A glutamate on a loop of the enamine deaminase RidA, just after a proline, places a negative charge beside a nonpolar patch. That loop is part of the site approached here by a 122-residue nanobody. Nothing below is measured: structures and binding outcomes alike are computed predictions.

Target sequence: MTAKRTLVSSGSDFESTVGYSRAVRIGAHVAVAGTTGNGPTGDIAAQTRDALRRIEIALHEAGATLADVIRTRIFVTDISRWREVGAVHAEVFGDIRPVATMVEVAALIAPELMVEIEADAYVAS

Starting nanobody: QVQLQESGGGLVQAGGSLRLSCAASGTTLSNYNSGWYRQAPGKEREFVATIGDGGSPAYADSVKGRFTISRDNAKNTVYLQMNSLKPEDTAVYYCAVYDIGDGGSFPNSLYWGQGTQVTVSS

Computed backbone of the complex, before any changes:
Amino acid sequence: MTAKRTLVSSGSDFESTVGYSRAVRIGAHVAVAGTTGNGPTGDIAAQTRDALRRIEIALHEAGATLADVIRTRIFVTDISRWREVGAVHAEVFGDIRPVATMVEVAALIAPELMVEIEADAYVAS
Amino acid sequence: QVQLQESGGGLVQAGGSLRLSCAASGTTLSNYNSGWYRQAPGKEREFVATIGDGGSPAYADSVKGRFTISRDNAKNTVYLQMNSLKPEDTAVYYCAVYDIGDGGSFPNSLYWGQGTQVTVSS
Repeated sequence: MTAKRTLVSSGSDFESTVGYSRAVRIGAHVAVAGTTGNGPTGDIAAQTRDALRRIEIALHEAGATLADVIRTRIFVTDISRWREVGAVHAEVFGDIRPVATMVEVAALIAPELMVEIEADAYVAS
Repeated sequence: QVQLQESGGGLVQAGGSLRLSCAASGTTLSNYNSGWYRQAPGKEREFVATIGDGGSPAYADSVKGRFTISRDNAKNTVYLQMNSLKPEDTAVYYCAVYDIGDGGSFPNSLYWGQGTQVTVSS
């Protein structure tokens, strides 16, 4: 017996061309795709905050909440500013405390973007 | 639907200036990120400059200090002022308008102009 596979659509023109989903849920497990956030160019904290807000929306569409998040992976273009990203992460996850990874990458999809975050969740009953 | 029309390309001597324009129809540019990309013969299309709906402009290292991107919301047009042009700037320049509003790794939508040729002679 296999758990149902539920896809949450991104609404993007590229979804079918690239073959991706905003989130995927199988049973209790939810994976949320890499997510960037709006914010002024250079304001990595604002971008982080909005990325986490968008992740929360995707989680809710999959029947999960931020409290179900067990892992975050954070990709930044400037690792020297990790404290700004970390402060926002603490605002959102201070009581939830998922495992987390942060690494520097050469680029994100658009040059003004400084942070991208993906999340895994597990909905315990 | 969204259409983008570039203009302002041409032949210019090294050290000269050009101003590229990208006029949009079928949408309001202030709701999008706008940018300029270029493709030289035999090379991949490369990023030149972008201006976001809420952020400062960003530039490729190769054009910083020489090129300026701007947007005139009343004319629904994005511009690229190119100063101190070099032969290496020779390319077809494309206007791009895109929406990353869902926050995913891929654009929500992406529109391209047909391109305008810039040729910088030595």

Numbering runs sequentially along each chain, without an antibody scheme. Initially, binder Asn33 (CDR1) and Tyr98 (CDR3) hydrogen-bond to that glutamate, target Glu112, while binder Phe47 (framework) and Thr50 (CDR2) rest against target Pro111. Further along, CDR3 makes a run of backbone hydrogen bonds and covers target Phe14, Val18 and Tyr20. Every substitution is in the binder, and each variant is compared with its parent, the best design so far.

## Variant 1: G55D, A58L

Neither Gly55 nor Ala58, both in CDR2, keeps in contact with the target. With G55D and A58L, the variant is predicted to be a stronger binder than the parent, and replaces it.

Leu58 reaches target Thr41, Pro111 and Glu112, while Asp55 finds no regular partner. Leucine plausibly fills space that alanine leaves empty, though the two substitutions are not tested apart.

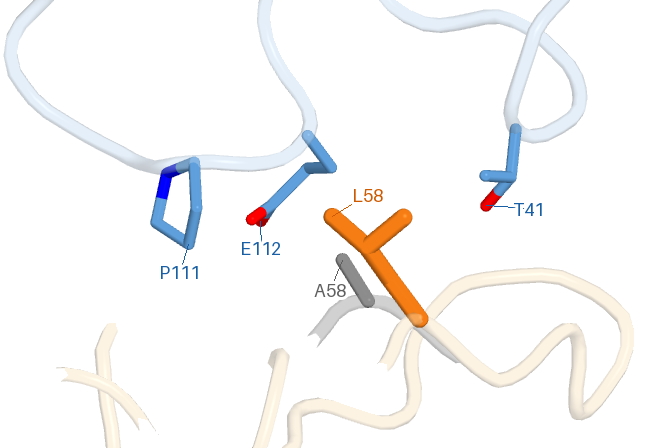
A58L beside target Thr41, Pro111 and Glu112, with the old side chain gray, the new one orange and target residues blue. Throughout, dashed lines are the polar contacts of just the one model drawn; the text goes by what most predictions agree on, which may be fewer bonds.

## Variant 2: S30R, S34A, I100L, N108S

Binder Ile100 lies against target Ala110 and Leu113, and binder Asn108 pairs backbones with target Asp13. The two CDR1 serines have no lasting contacts. The binder with these four substitutions is expected to outbind the parent, and all are carried forward.

Leu100 and Ser108 keep the same partners, Arg30 and Ala34 gain none, and Leu58 slips off target Thr41. These contacts do not explain the gain.

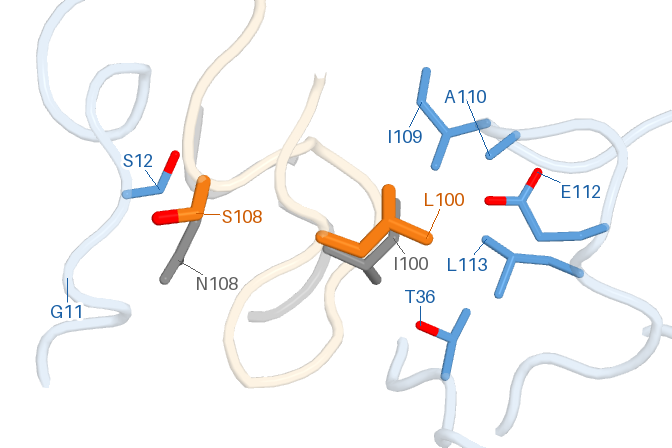
I100L and N108S with target Ser12, Ala110 and Leu113.

## Variant 3: P57W, F106L

Binder Phe106 covers target Val18 and Tyr20, whereas Pro57 in CDR2 has no consistent partner. The substitutions are predicted to leave the nanobody less able to bind, so the parent stays.

Leu106 touches the same pair, and Trp57 adds no contact. Binder Thr50 leaves target Pro111, and binder Pro107 leaves target Phe14. A flat aromatic ring may support this part of CDR3 better than leucine, although the bulky tryptophan could also be responsible.

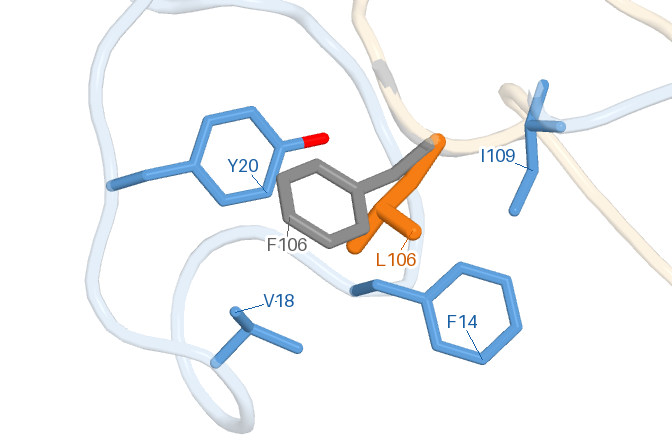
F106L among target Phe14, Val18, Tyr20 and Ile109.

## Variant 4: Y98F, P107D

Binder Tyr98 both touches and hydrogen-bonds to target Glu112. Binder Pro107 sits on target Phe14, with its backbone bonded to target Ser12. With the parent as baseline, this pair sharply lowers predicted affinity and is dropped.

No reliable bound arrangement emerges, so only chemistry can suggest reasons. Phenylalanine lacks the hydroxyl that bonds to the glutamate, and aspartate would put a charge against an aromatic surface while freeing a backbone that proline restrains.

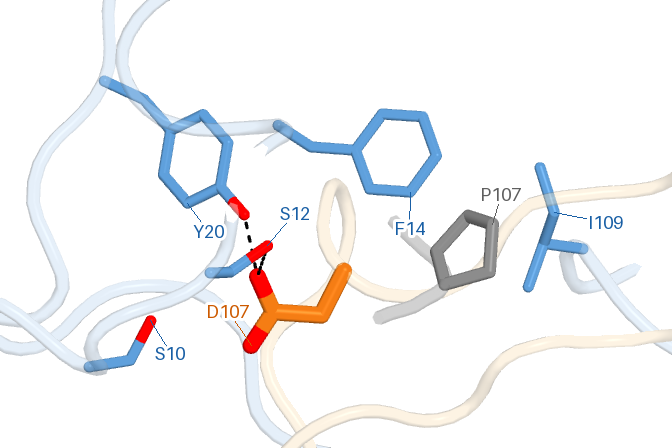
P107D near target Ser12, Phe14 and Tyr20.

## Variant 5: D102W, S105H, S108N, S109Y

In CDR3, the Asp102 backbone bonds to target Arg22 and Arg54, and Ser105 bonds to target Glu116. Binder Ser108 pairs with the backbone of target Asp13, and binder Ser109 grazes target Asp13 and Phe14. For this set, computed binding is far lower, and the parent is retained.

The nanobody cannot be placed with confidence. S108N merely restores the starting residue, so the likelier trouble is the three large rings, which may crowd a loop lying close against the target.

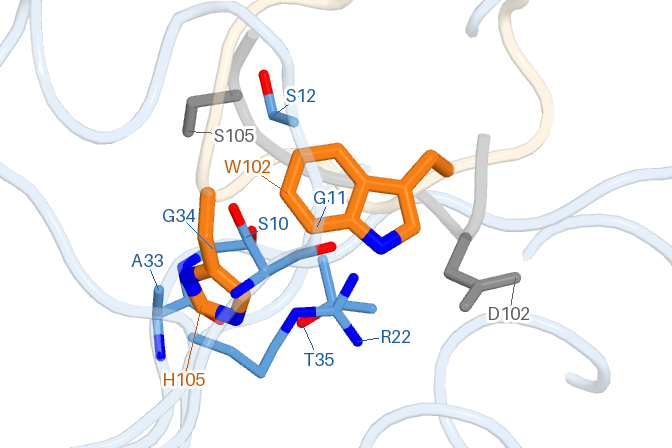
D102W and S105H laid onto the parent's pose, near target Ser12, Arg22 and Gly34.

## Variant 6: Y98H, P107I

These substitutions again replace Tyr98, bonded to target Glu112, and Pro107, which engages target Ser12 and Phe14. The prediction flags a possible large loss of affinity, and neither is kept.

The modelled complex is too uncertain for contacts to be read. Isoleucine is nonpolar, so added charge at 107 cannot explain both this result and variant 4. The site may need proline's shape, tyrosine's reach, or both.

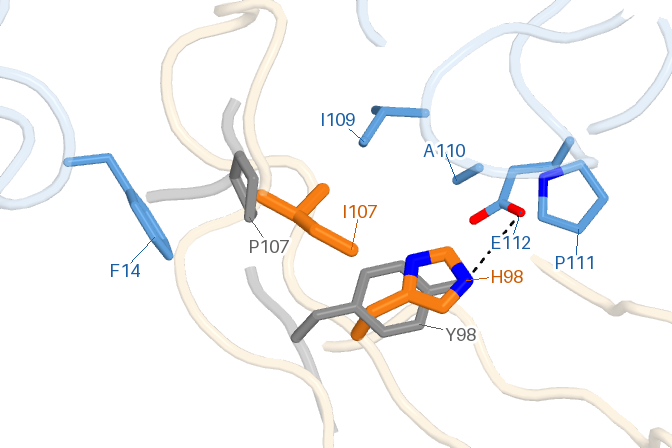
P107I and Y98H with target Phe14, Ala110 and Glu112.

## Variant 7: G104N, S105N

Binder Gly104 only brushes target Gly34, Thr36, Ile109 and Glu116, while its CDR3 neighbour Ser105 hydrogen-bonds to that Glu116. The double asparagine variant is predicted to be a weaker binder than the parent and is set aside.

Asn104 gains contact with target Ser10 and Tyr20, hydrogen-bonding to the latter. Asn105 lies against target Gly34 without the bond to Glu116, and binder Pro107 loses target Phe14. New contacts apparently do not repay the loss of those that small residues allow here.

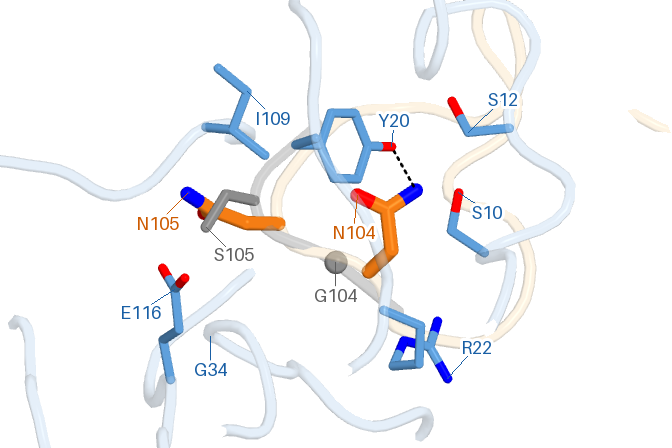
G104N and S105N among target Ser10, Tyr20, Gly34 and Glu116.

## Variant 8: L58K, F106L, S108I, L110E

In the parent, Leu58 touches target Pro111 and Glu112, Phe106 covers target Val18 and Tyr20, Ser108 pairs with target Asp13, and Leu110 meets target Phe14. The substituted binder is expected to underperform the parent by a wide margin and goes no further.

There is no trustworthy pose to inspect. Exchanging two packing leucines for charged residues while removing an aromatic ring could weaken several nonpolar contacts at once, but no single substitution can be blamed.

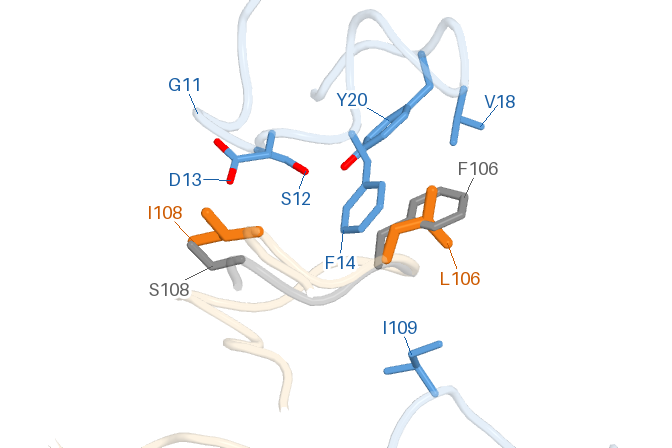
S108I and F106L with target Asp13, Phe14, Val18 and Tyr20.

## Variant 9: L100Y, L110F

Two CDR3 leucines become aromatic: Leu100, against target Ala110 and Leu113, and Leu110, against target Phe14. This is predicted to leave the nanobody less able to bind, so both leucines stay.

Tyr100 adds target Ile109, but Phe110 hardly reaches target Phe14. Binder Leu58 and Asp102 pick up target Thr41 and Ser10 respectively, while binder Thr50 loses target Pro111. Rigid rings may fit one or both positions less well than leucine, despite the extra contacts.

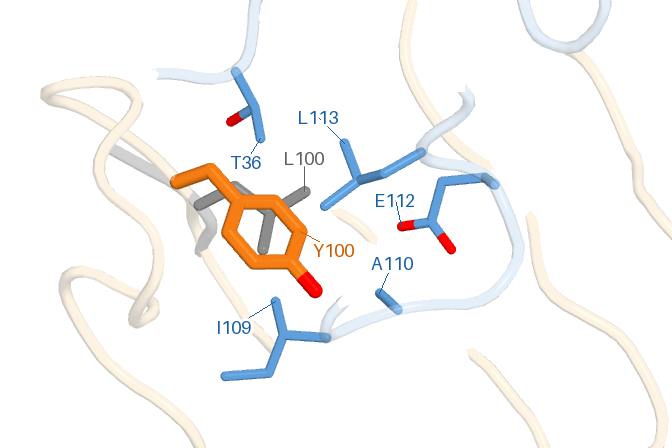
L100Y beside target Ile109, Ala110 and Leu113.

## Variant 10: G52T, L110M

Gly52 in CDR2 has no stable contact, and binder Leu110 rests on target Phe14. Relative to the parent, G52T with L110M raises computed affinity, making this the new parent.

Binder Thr52 and Thr50 now press against target Glu112, and binder Ser56 gains contact with target Thr41 and a hydrogen bond to its backbone. Met110 holds no persistent contact in this model. A snugger CDR2 is the likely explanation, although G52T is not tested alone.

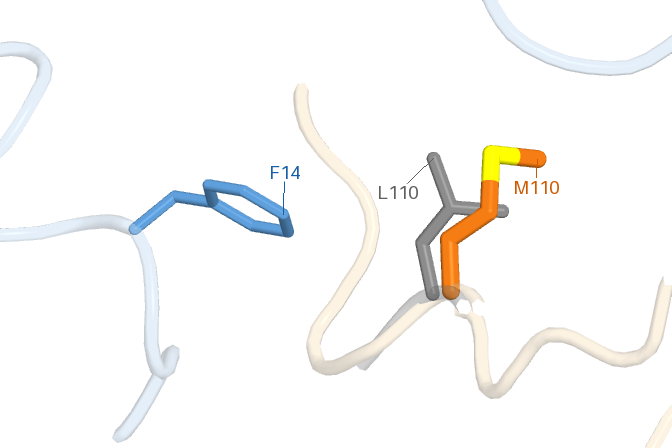
L110M with target Phe14.

## Variant 11: P57T, S109P

The backbone of binder Pro57 now bonds to target Thr41, while binder Ser109 skims target Asp13 and Phe14. For this pair, predicted binding is lower, and the parent stands.

Thr57 preserves the backbone bond, Pro109 settles on target Phe14, and binder Leu100 gains target Glu112. However, binder Pro107 loses target Ser12 and Phe14, and binder Ser108 unpairs from target Asp13. The new proline probably bends CDR3 out of its hydrogen-bonding alignment.

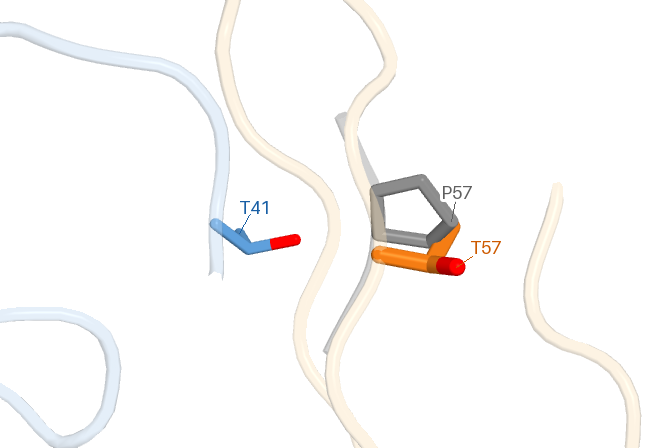
P57T beside target Thr41.

## Variant 12: Y32K, P57T

P57T returns, at the position whose backbone bonds to target Thr41, now alongside replacement of CDR1 Tyr32, which has no regular partner. The prediction flags a possible affinity gain, and both substitutions enter the parent.

Thr57 keeps the bond and Lys32 makes no lasting contact, so the interface offers no clear reason. Because P57T appears in both variants, this result points toward S109P as the liability in variant 11.

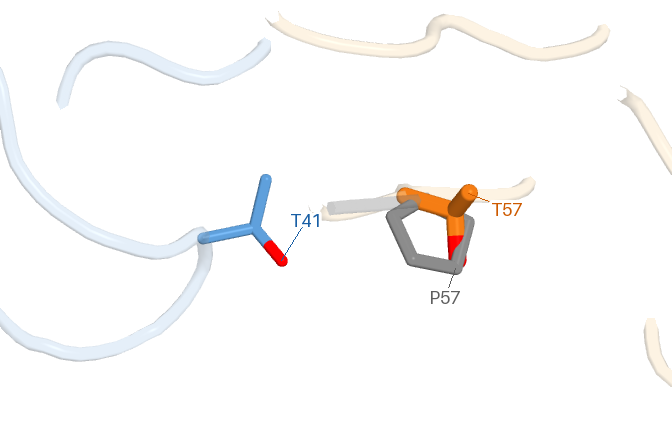
P57T and target Thr41 in this variant.

## Variant 13: N33D, Y98F

Binder Asn33 and Tyr98 both hydrogen-bond to target Glu112, and the tyrosine also lies against that glutamate and target Ala110. The variant is modelled as a much weaker binder than the parent and is discarded.

Asp33 brings a negative charge close to target Glu112, and Phe98 retains only glancing contact. In CDR2, Thr50, Ser56 and Thr57 lose contacts with target Glu112, Pro40 and Thr41 respectively. Removing the carboxylate's hydrogen-bond donors while adding repulsion probably loosens this whole side of the interface.

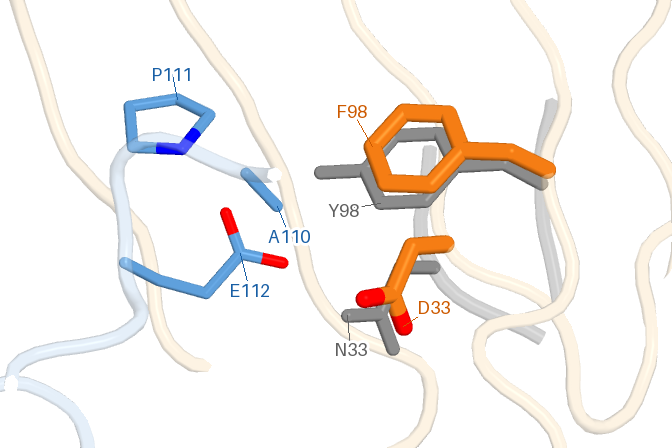
Y98F and N33D around target Ala110, Pro111 and Glu112.

## Variant 14: R30S, N31G, D53S, L58K

Arg30 and Asn31 in CDR1 have no sustained contacts. In CDR2, Asp53 grazes target Asn38 and Leu58 touches target Pro111. The binder with all four substitutions is predicted to roughly match the parent, which is kept.

Ser30, Gly31 and Ser53 have no firm partners. Lys58 lies along target Thr41 and bonds to the backbone of target Pro111, a residue that binder Thr50 also regains. Lysine's long, amine-tipped chain seems an acceptable alternative here, suggesting that L58K alone does not account for variant 8.

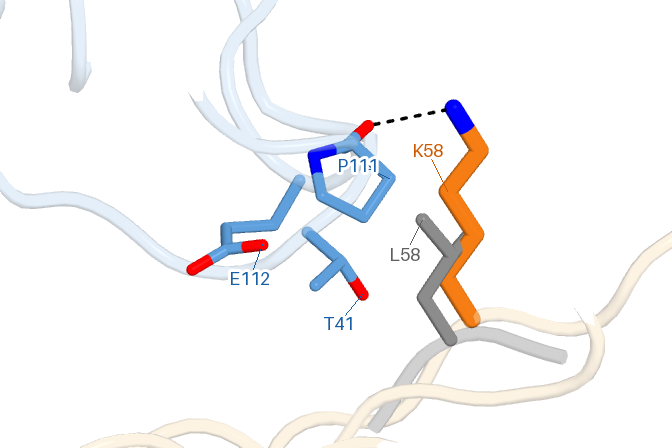
L58K with target Thr41, Pro111 and Glu112.

## Variant 15: N33S, S56G

Binder Asn33 bonds to target Glu112, while binder Ser56 touches target Pro40 and Thr41 and hydrogen-bonds to the latter. These substitutions are expected to leave the nanobody about as able to bind as before, and the parent remains.

Ser33 still bonds to target Glu112, suggesting that another neutral donor can serve. Gly56 scarcely meets target Thr41, and binder Thr57 loses its bond there. Meanwhile binder Thr50 shifts from target Glu112 to Pro111, and binder Pro107 gains target Ile109. The lost bonds may be dispensable, or offset by this new packing.

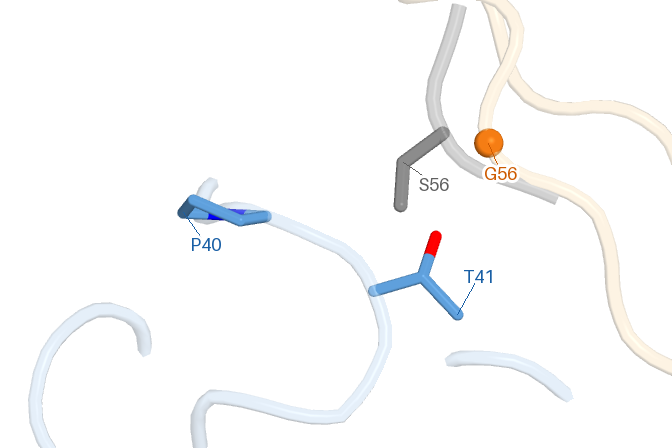
S56G beside target Thr41.

## The resulting design

The best design overall is variant 12, carrying S30R, Y32K, S34A, G52T, G55D, P57T, A58L, I100L, N108S and L110M. It is predicted to bind far better than the starting nanobody, with moderate confidence in the modelled interface. In this final model, binder Met110 does rest on target Phe14.

Final sequence: QVQLQESGGGLVQAGGSLRLSCAASGTTLRNKNAGWYRQAPGKEREFVATITDGDSTLYADSVKGRFTISRDNAKNTVYLQMNSLKPEDTAVYYCAVYDLGDGGSFPSSMYWGQGTQVTVSS

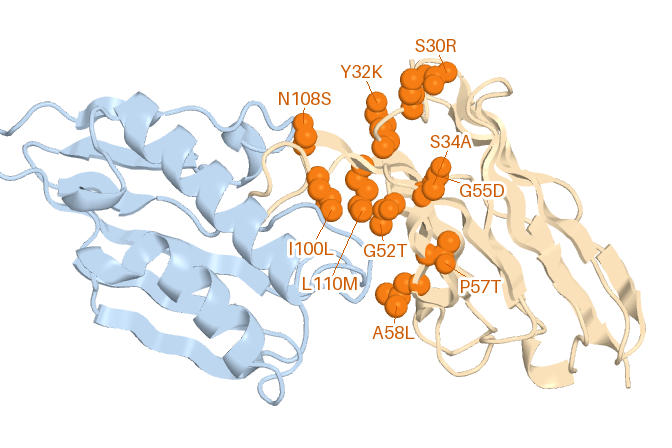
The whole final complex, with the target pale blue, the binder pale orange and side chains that differ from the start as orange spheres.

## What this target wants

Since every variant combines substitutions, preferences at single positions are inferences. Around target Glu112, the predictions favor neutral hydrogen-bond donors: tyrosine at binder position 98, and asparagine or serine at 33. They also favor filling out CDR2 against the same target loop, with threonine at 52 and leucine or lysine at 58.

In CDR3, they favor an aliphatic residue at 100 against target Ala110 and Leu113, and small Gly104 and Ser105 near target Glu116. Binder Phe106 suits target Val18 and Tyr20, while binder Pro107 and leucine or methionine at 110 suit target Phe14.

The predictions argue against negative charge beside target Glu112, loss of the binder's Tyr98 hydroxyl, and charged residues facing target Phe14. They likewise disfavor extra bulk in the middle of CDR3 or a proline at binder position 109, where a new contact can cost the hydrogen bonds that appear to hold the loop in place.